Designing a helical minibinder against SAP18

The chemical problem at this site on SAP18 is a mixed surface. Aromatic and aliphatic side chains lie between a charged loop and a helix bearing glutamates, so a binder has to cover greasy patches while accommodating the polar groups around them.

Target sequence: MAVESRVTQEEIKKEPEKPIDREKTCPLLLRVFTTNNGRHHRMDEFSRGNVPSSELQIYTWMDATLKELTSLVKEVYPEARKKGTHFNFAIVFTDVKRPGYRVKEIGSTMSGRKGTDDSMTLQSQKFQIGDYLDIAITPPNRAPPPSGRMRPY

Starting binder, 68 residues: SSFEFFKALNKLARKYAEGEEDIREIFSNLEIMKKLRQAFRNGGEKALEEEIVKFFEEIAKKRLEARQ

Predicted starting complex, target first:
């Protein structure tokens, strides 16, 4: 009866931006890793069953902003509240078709100063369940290392 | 606000939880999250702290009883 000779190629769906009602959804676990020298962790520090020792576990929602995440990190590392402290955010990810971890820098924030990336969300940057967040923290009075992304500061 | 509740919640969970499983039991349960949010709305971080300690104590007590 049915002919099974045709492979249907499904349309690649654009992932819609979903508004999140934080009162009606449970938060997700975000695994965060930090440095204090302004450099992201090397990708060979991430492997199956092995991650950097600087892990911070944060429960939040996909609409969390970089400003909100900065505030949560400052609760753990109060020294990072010092004015001029710079936070460079990157998503660390892999997929099943490629070996190894990759890094995508997404934006930055600075203690004591409003920036254009403050309202950027994890969702807007296509963060996925299972990804890590790597935060390169630069103390005040030091220039952050050059980045592959334009800095808002 | 919603962010202030969640900032306080993460801080207090980190302070009082004995393990990640305890945190997941609370954060994956919408009814518990509603109670914690209401406590924060009614009495701020102090009321939230009292309520979250009660939940962690209940979890610990049930685990002890299950081993008997």
């Amino acid at each position: 009866m049915a002919v099974e000779s045709r492979v249907t190629q499904e349309e690649i769906k654009k992932e819609p931006e979903k508004p999140i009602d934080r009162e009606k959804t449970c938060p997700l676990l975000l695994r965060v890793f930090t440095t204090n020298n302004g450099r992201h962790h090397r990708m060979d520090e991430f492997s199956r069953g092995n991650v950097p020792s600087s892990e911070l576990q944060i429960y939040t929602w996909m609409d969390a902003t970089l400003k909100e995440l900065t505030s949560l990190v400052k609760e753990v590392y109060p020294e990072a509240r010092k004015k001029g402290t710079h936070f460079n955010f990157a998503i660390v990810f892999t997929d099943v078709k490629r070996p190894g971890y990759r890094v995508k820098e997404i934006g930055s924030t600075m203690s004591g100063r409003k920036g254009t990336d403050d309202s950027m969300t994890l969702q807007s940057q296509k963060f996925q369940i299972g990804d890590y967040l790597d935060i390169a923290i630069t103390p005040p009075n030091r220039a952050p290392p050059p980045s592959g992304r334009m800095r808002p500061y | 606000s919603s962010f202030e509740f969640f900032k306080a919640l993460n801080k207090l969970a980190r302070k009082y939880a004995e393990g990640e499983e305890d945190i997941r039991e609370i954060f994956s349960n919408l009814e518990i999250m509603k109670k914690l949010r209401q406590a924060f709305r009614n009495g701020g971080e102090k009321a939230l702290e009292e309520e979250i300690v009660k939940f962690f104590e209940e979890i610990a007590k049930k685990r002890l009883e299950a081993r008997q």

At the start, binder helix 1 runs along the target's Y59–W61 stretch and the helix carrying E68, L72 and E75. Binder helix 2 rests on target Y59 and P27, and helix 3 meets the target's R22–C26 loop. All structures and binding changes here are computed predictions, not measurements. Each design is built on, and compared with, the best one so far, which I call the reference.

1. For F27→N, predicted binding to the target is lower. Binder F27, in helix 2, lies against target P27 and Y59, and with asparagine the complex cannot be modelled with confidence. A small polar amide is probably a poor replacement for a ring covering two other rings. The starting design remains the reference.

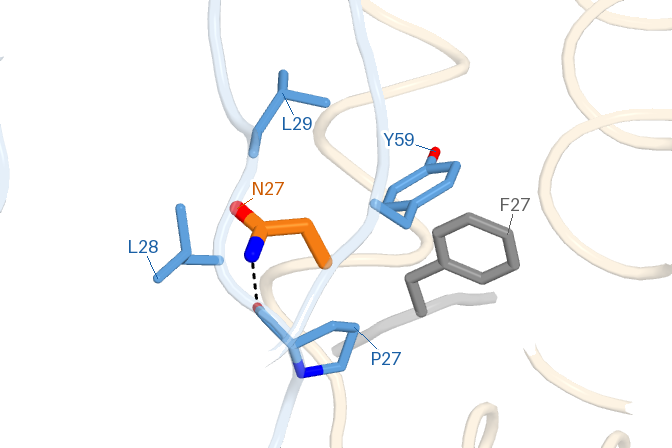
F27→N near target P27, L28, L29 and Y59, with the old side chain gray, the new one orange and target residues blue. In every panel, a dashed line is a polar contact in that particular model; the text counts only contacts that most of the models share.

2. The variant with F3→D, S28→D and L30→F is predicted to be looser than the reference. Binder F3 normally packs against target E68 and S71, S28 grazes C26, and L30 covers K24, T25 and C26. No reliable arrangement emerges afterward. An aspartate beside target E68 could be repelled, but the three substitutions cannot be separated.

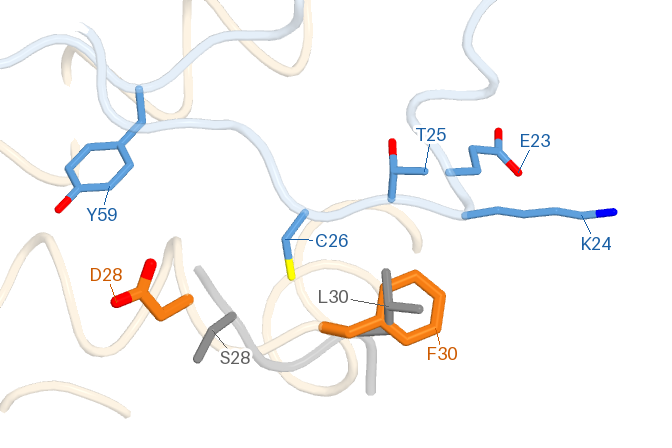
L30→F and S28→D with target E23, K24, T25, C26 and Y59.

3. Introduce S28→N and you get essentially no shift in predicted binding. The helix 2 serine only brushes target C26, and asparagine brushes C26 and P27, while binder F3 picks up target L72. Swapping small polar groups at the rim seems to matter little in this case, and S28 stays.

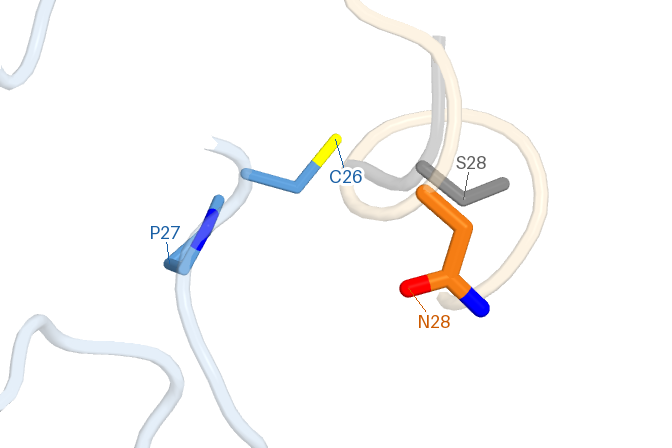
S28→N beside target C26 and P27.

4. For L30→F with A60→I, predicted binding is much higher. In helix 3, F30 contacts only target K24, where leucine also reached T25 and C26. Binder position 60, in helix 4, has no lasting target contact either way. The gains are in helix 1: binder F5 meets target W61, F6 meets E68, and A13 meets Y59. The larger side chains may reseat the helical bundle, though neither can claim the credit alone. Both carry forward in the new reference.

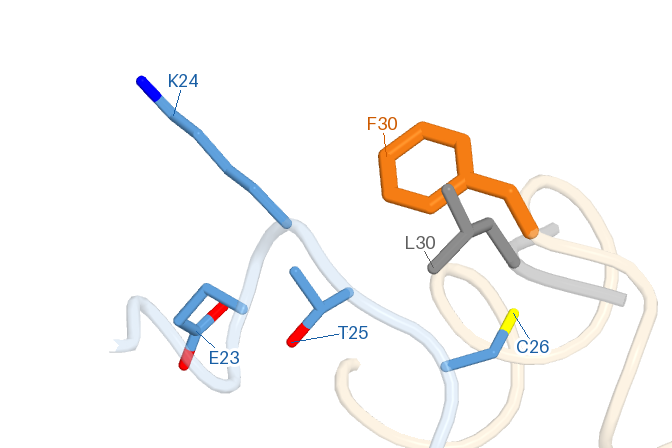
L30→F with target E23, K24, T25 and C26.

5. Combining F5→D and R41→S makes the modelled complex far looser. Binder F5 lay against target W61, whereas D5 sits near the like charge of target E23. Binder R41 formed a salt bridge with that same glutamate, which serine cannot keep. Trading attraction for repulsion is a plausible cause, and binder N10 also loses its hydrogen bond to the target Y59 backbone. Neither substitution is kept.

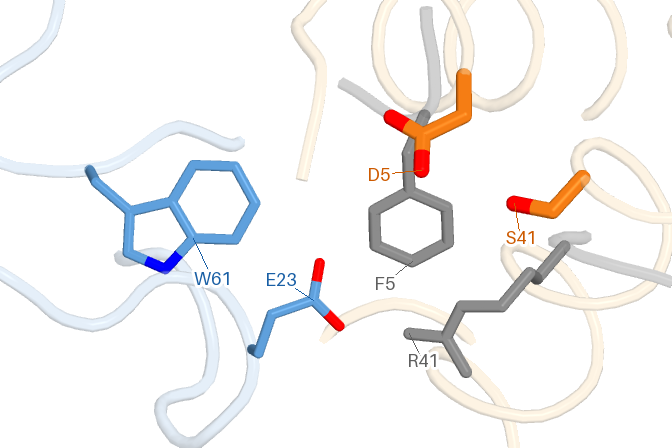
F5→D and R41→S with target E23 and W61.

6. Make F6→Y and E20→G, and predicted binding stays about where it was. Binder F6, in helix 1, nestles among target T60, W61, A64, E68 and L72. Tyrosine keeps all but A64 and adds a hydrogen bond to T60. In helix 2, glycine gives up the bond from binder E20 to target Q57. A gain may be offsetting a loss, or both may be minor. The reference is unchanged.

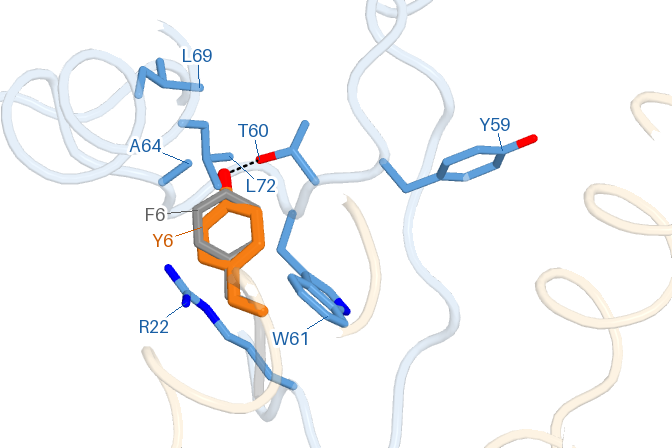
F6→Y among target R22, Y59, T60, W61, A64, L69 and L72.

7. For F6→M, L9→Y and R24→S, predicted binding is lower. Binder M6 holds target T60, W61 and L72 but lets go of A64 and E68. Binder Y9 packs against target P27 and Y59, where leucine only skimmed P27 and W61. Binder S24 hardly reaches target Y59, while arginine lay across both L29 and Y59. The added ring apparently fails to make up for thinner coverage elsewhere.

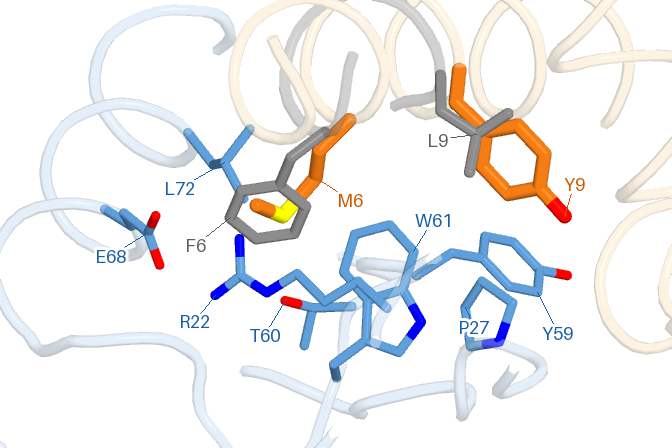
F6→M and L9→Y with target R22, P27, Y59, T60, W61, E68 and L72.

8. The design carrying F3→M, N10→Q and F30→Y is expected to be far looser than the reference. Its placement is too uncertain to read new contacts. Binder N10, in helix 1, had fitted against target I58, Y59 and L72 while hydrogen-bonding to the Y59 backbone. Glutamine's extra methylene could misplace that amide, although the rings facing target E68 and K24 change too.

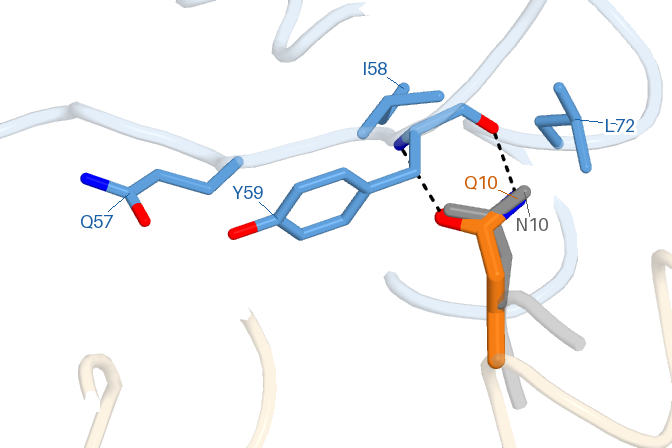
N10→Q with target Q57, I58, Y59 and L72.

9. Introduce N10→H, A13→L and R41→K, and the result is a large predicted decline. Again there is no trustworthy complex. Histidine changes the hydrogen-bonding geometry at the target Y59 backbone, leucine adds bulk where binder A13 sits close to Y59, and lysine offers target E23 a shorter cationic partner. Any of these could contribute.

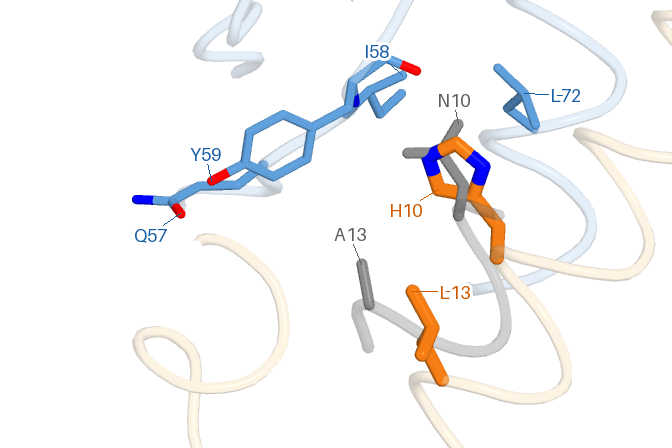
N10→H and A13→L with target Q57, I58, Y59 and L72.

10. For N10→R plus R41→A, predicted binding is much lower. The binder finds no dependable position. Alanine cannot form the salt bridge to target E23, and arginine is long for the space asparagine occupied. Each replacement of binder N10 has coincided with this loss of a defined complex, which suggests a tight fit, though each came with other substitutions.

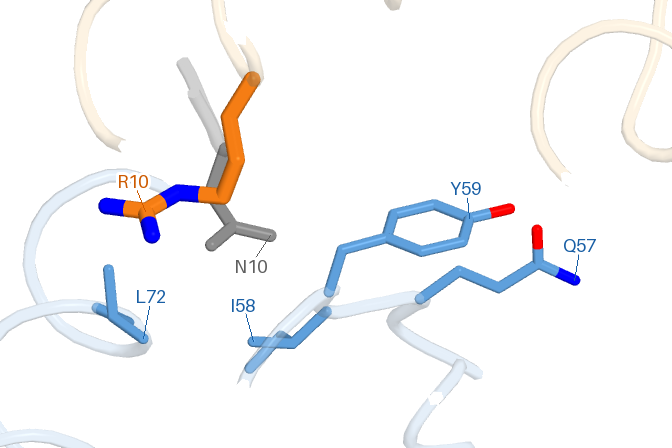
N10→R with target Q57, I58, Y59 and L72.

11. With L9→F alone, the binder is predicted to be far looser. Leucine in helix 1 lightly touched target P27 and W61, and phenylalanine instead presses on Y59. Meanwhile binder F5 loses target W61, N10 loses I58, and E20 loses its bond to Q57. The ring may wedge the neighbouring contacts apart, which would also fit the decline in the design containing Y9.

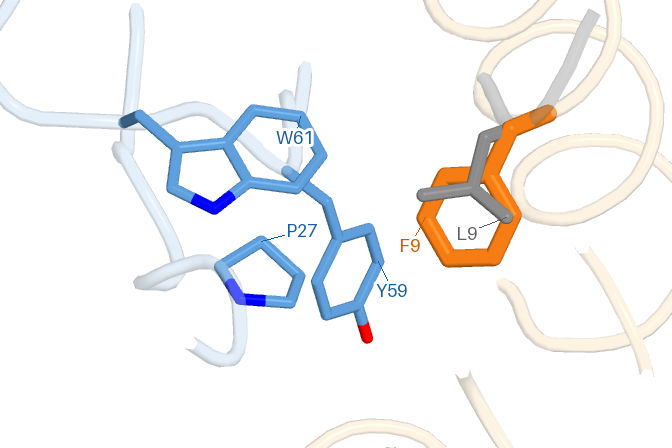
L9→F with target P27, Y59 and W61.

12. Substitute S28→T and you get a steep drop in predicted binding. Both residues merely graze target C26, so the local contact does not explain it. Farther away, binder F5, F6 and N10 lose target W61, E68 and I58 respectively, while other contacts form, including binder F27 with target P27. Threonine's β-branch might disturb helix 2, as asparagine was tolerated on the earlier background, but that is conjecture.

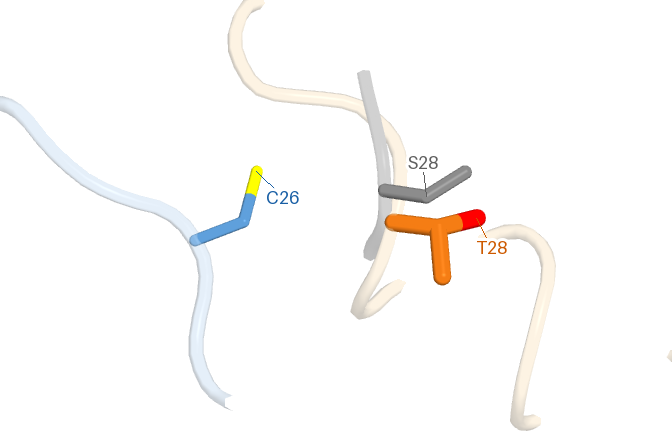
S28→T beside target C26.

13. For R24→Y, predicted binding is higher. Like arginine, the helix 2 tyrosine lies across target L29 and Y59, and its backbone now hydrogen-bonds to Y59. Binder R37 gives up a bond to the target E23 backbone. A flat ring probably suits this nonpolar patch better than a flexible charged chain, and here the substitution is isolated. Y24 joins the reference.

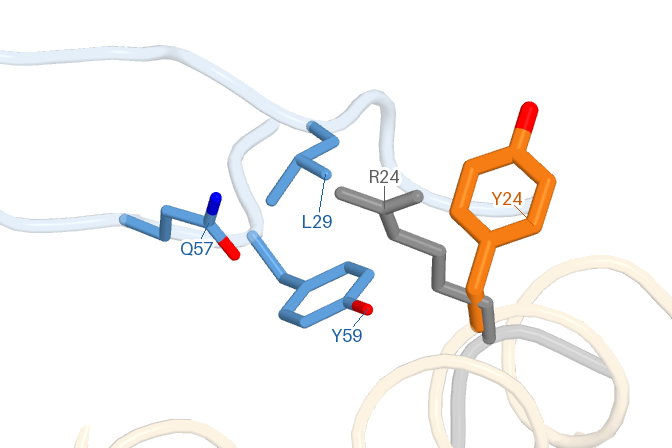
R24→Y with target L29, Q57 and Y59.

14. Together, F6→W, F27→A and R37→M give a much looser binder in the prediction. No convincing complex remains. The substitutions enlarge the ring beside target W61, strip a ring from target Y59, and remove the arginine that hydrogen-bonded to the backbone of target R22 and T25. Methionine's side chain cannot donate those bonds, but the blame may be shared across all three helices.

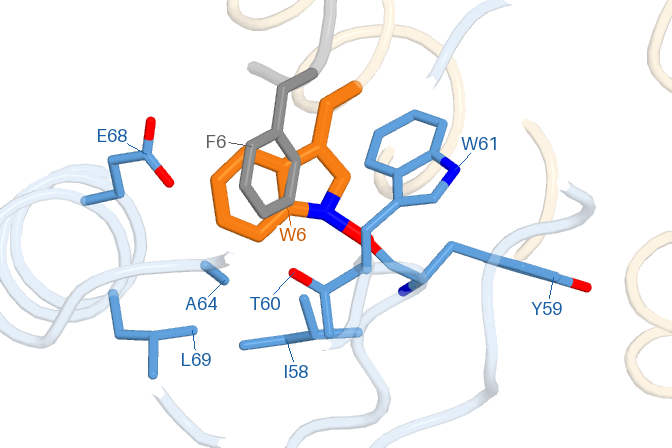
F6→W with target I58, Y59, T60, W61, A64, E68 and L69.

15. Introduce F6→L, I23→F and M33→A, and predicted binding falls sharply. Binder L6 retains only target T60 and W61, and binder F23 contacts target Y59 just as isoleucine did. In helix 3, M33 had covered target P27, while alanine scarcely reaches C26. Binder K7 also slips off target L72. Lost nonpolar coverage is a reasonable reading, without a single culprit.

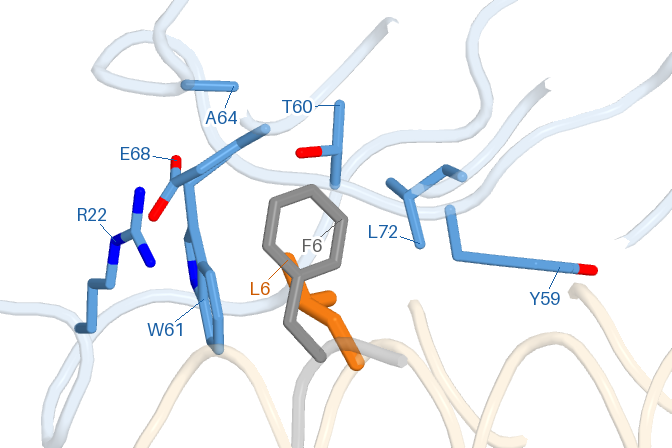
F6→L with target R22, Y59, T60, W61, A64, E68 and L72.

16. For F3→D with F30→Y, predicted binding is much lower. Binder Y30 still leans on target K24, but D3 puts a carboxylate near target E68, where phenylalanine had packed. Binder S2 loses its bond to target R22, F6 loses A64, and K7 loses L72. Repulsion loosening the start of helix 1 fits this and the earlier D3 design, though the tyrosine cannot be cleared.

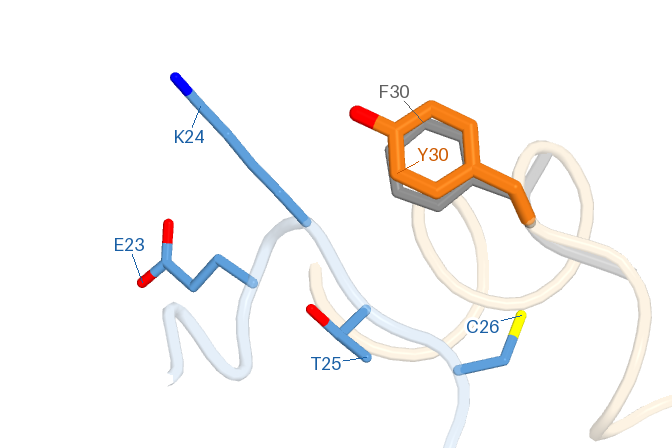
F30→Y with target E23, K24, T25 and C26.

17. The pair F6→W and A13→F leaves the binder far looser by prediction. Binder W6 keeps the phenylalanine's contacts, adds target L69 and bonds to the Y59 backbone, while binder F13 stays on target Y59. Binder F27 spreads over target P27, L28 and L29, but F5 loses W61, Y24 loses L29, and S2 loses its bond to R22. The extra bulk may displace the binder, so added contacts need not mean a better fit.

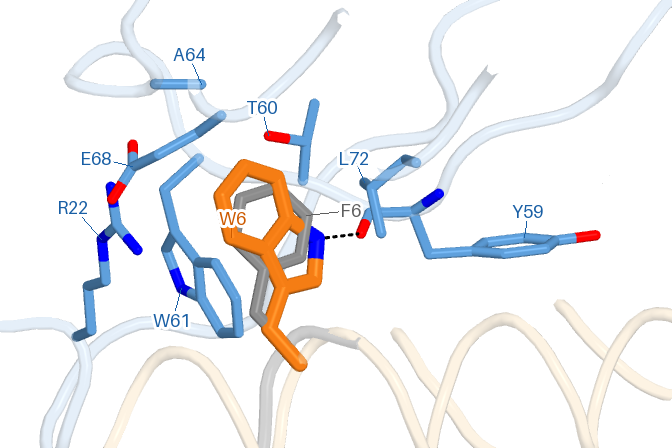
F6→W with target R22, Y59, T60, W61, A64, E68 and L72.

18. Introduce F6→I, D22→A and K46→R, and you get an improvement in predicted binding. Binder I6 keeps target W61 and turns to P27 and Y59, leaving T60, A64, E68 and L72. Binder S2 gains packing on target R22 and W61, and M33 gains C26, although F5 loses W61 and Y24 loses its backbone bond. Binder positions 22 and 46 make no persistent target contact. Isoleucine may fit more compactly, but alanine could also stabilize helix 2, and the charge changes may matter. All three are kept.

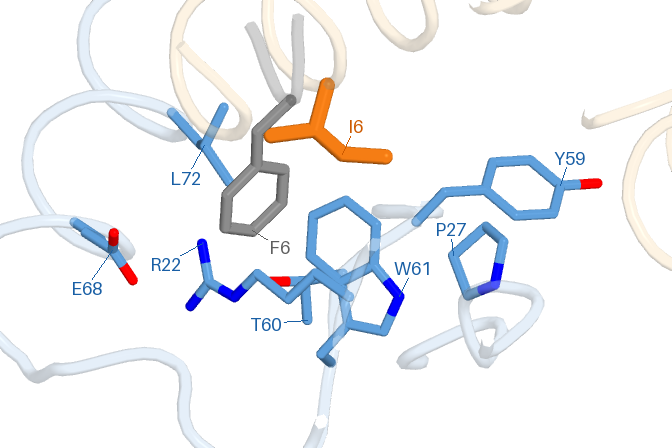
F6→I with target R22, P27, Y59, T60, W61, E68 and L72.

That last design is the best overall, with a confidently modelled interface and predicted binding far above the start. It carries F6→I, D22→A, R24→Y, L30→F, K46→R and A60→I.

Final binder: SSFEFIKALNKLARKYAEGEEAIYEIFSNFEIMKKLRQAFRNGGERALEEEIVKFFEEIIKKRLEARQ

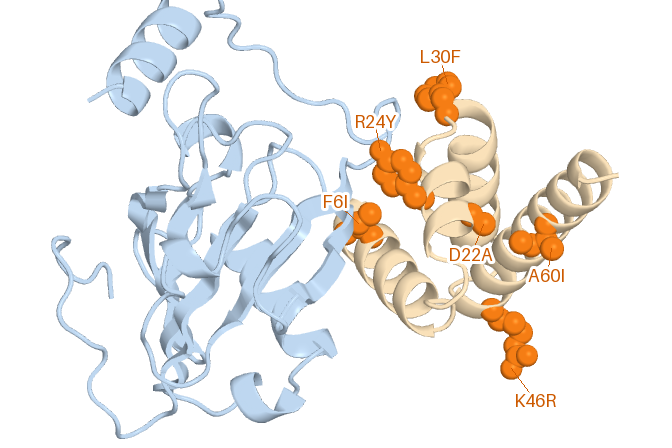
The whole final complex, with the target pale blue, the binder pale orange and side chains that differ from the start as orange spheres.

So what does this target want? The predictions favor a close-fitting, mostly nonpolar collar around target Y59, made of binder I6, A13, I23, Y24 and F27. Aromatic rings at 24 and 27 have the most direct support, since both positions were changed alone. Binder F3 and K7 cover the target helix around L72, while F30 and M33 cover the loop from K24 to P27.

The favored polar groups have specific partners: binder N10 at the target Y59 backbone, E20 at Q57, S2 at R22, R37 along the loop backbone, and R41 at E23. Their individual contributions are less certain, because none was substituted alone.

The predictions argue against acidic residues at binder positions 3 and 5, near target E68 and E23, and against threonine at 28. They also disfavor a ring at 9 and, more tentatively, tryptophan at 6 or extra bulk at 10 and 13. Around target Y59, side chains that fit without dislodging their neighbours fare best in the models.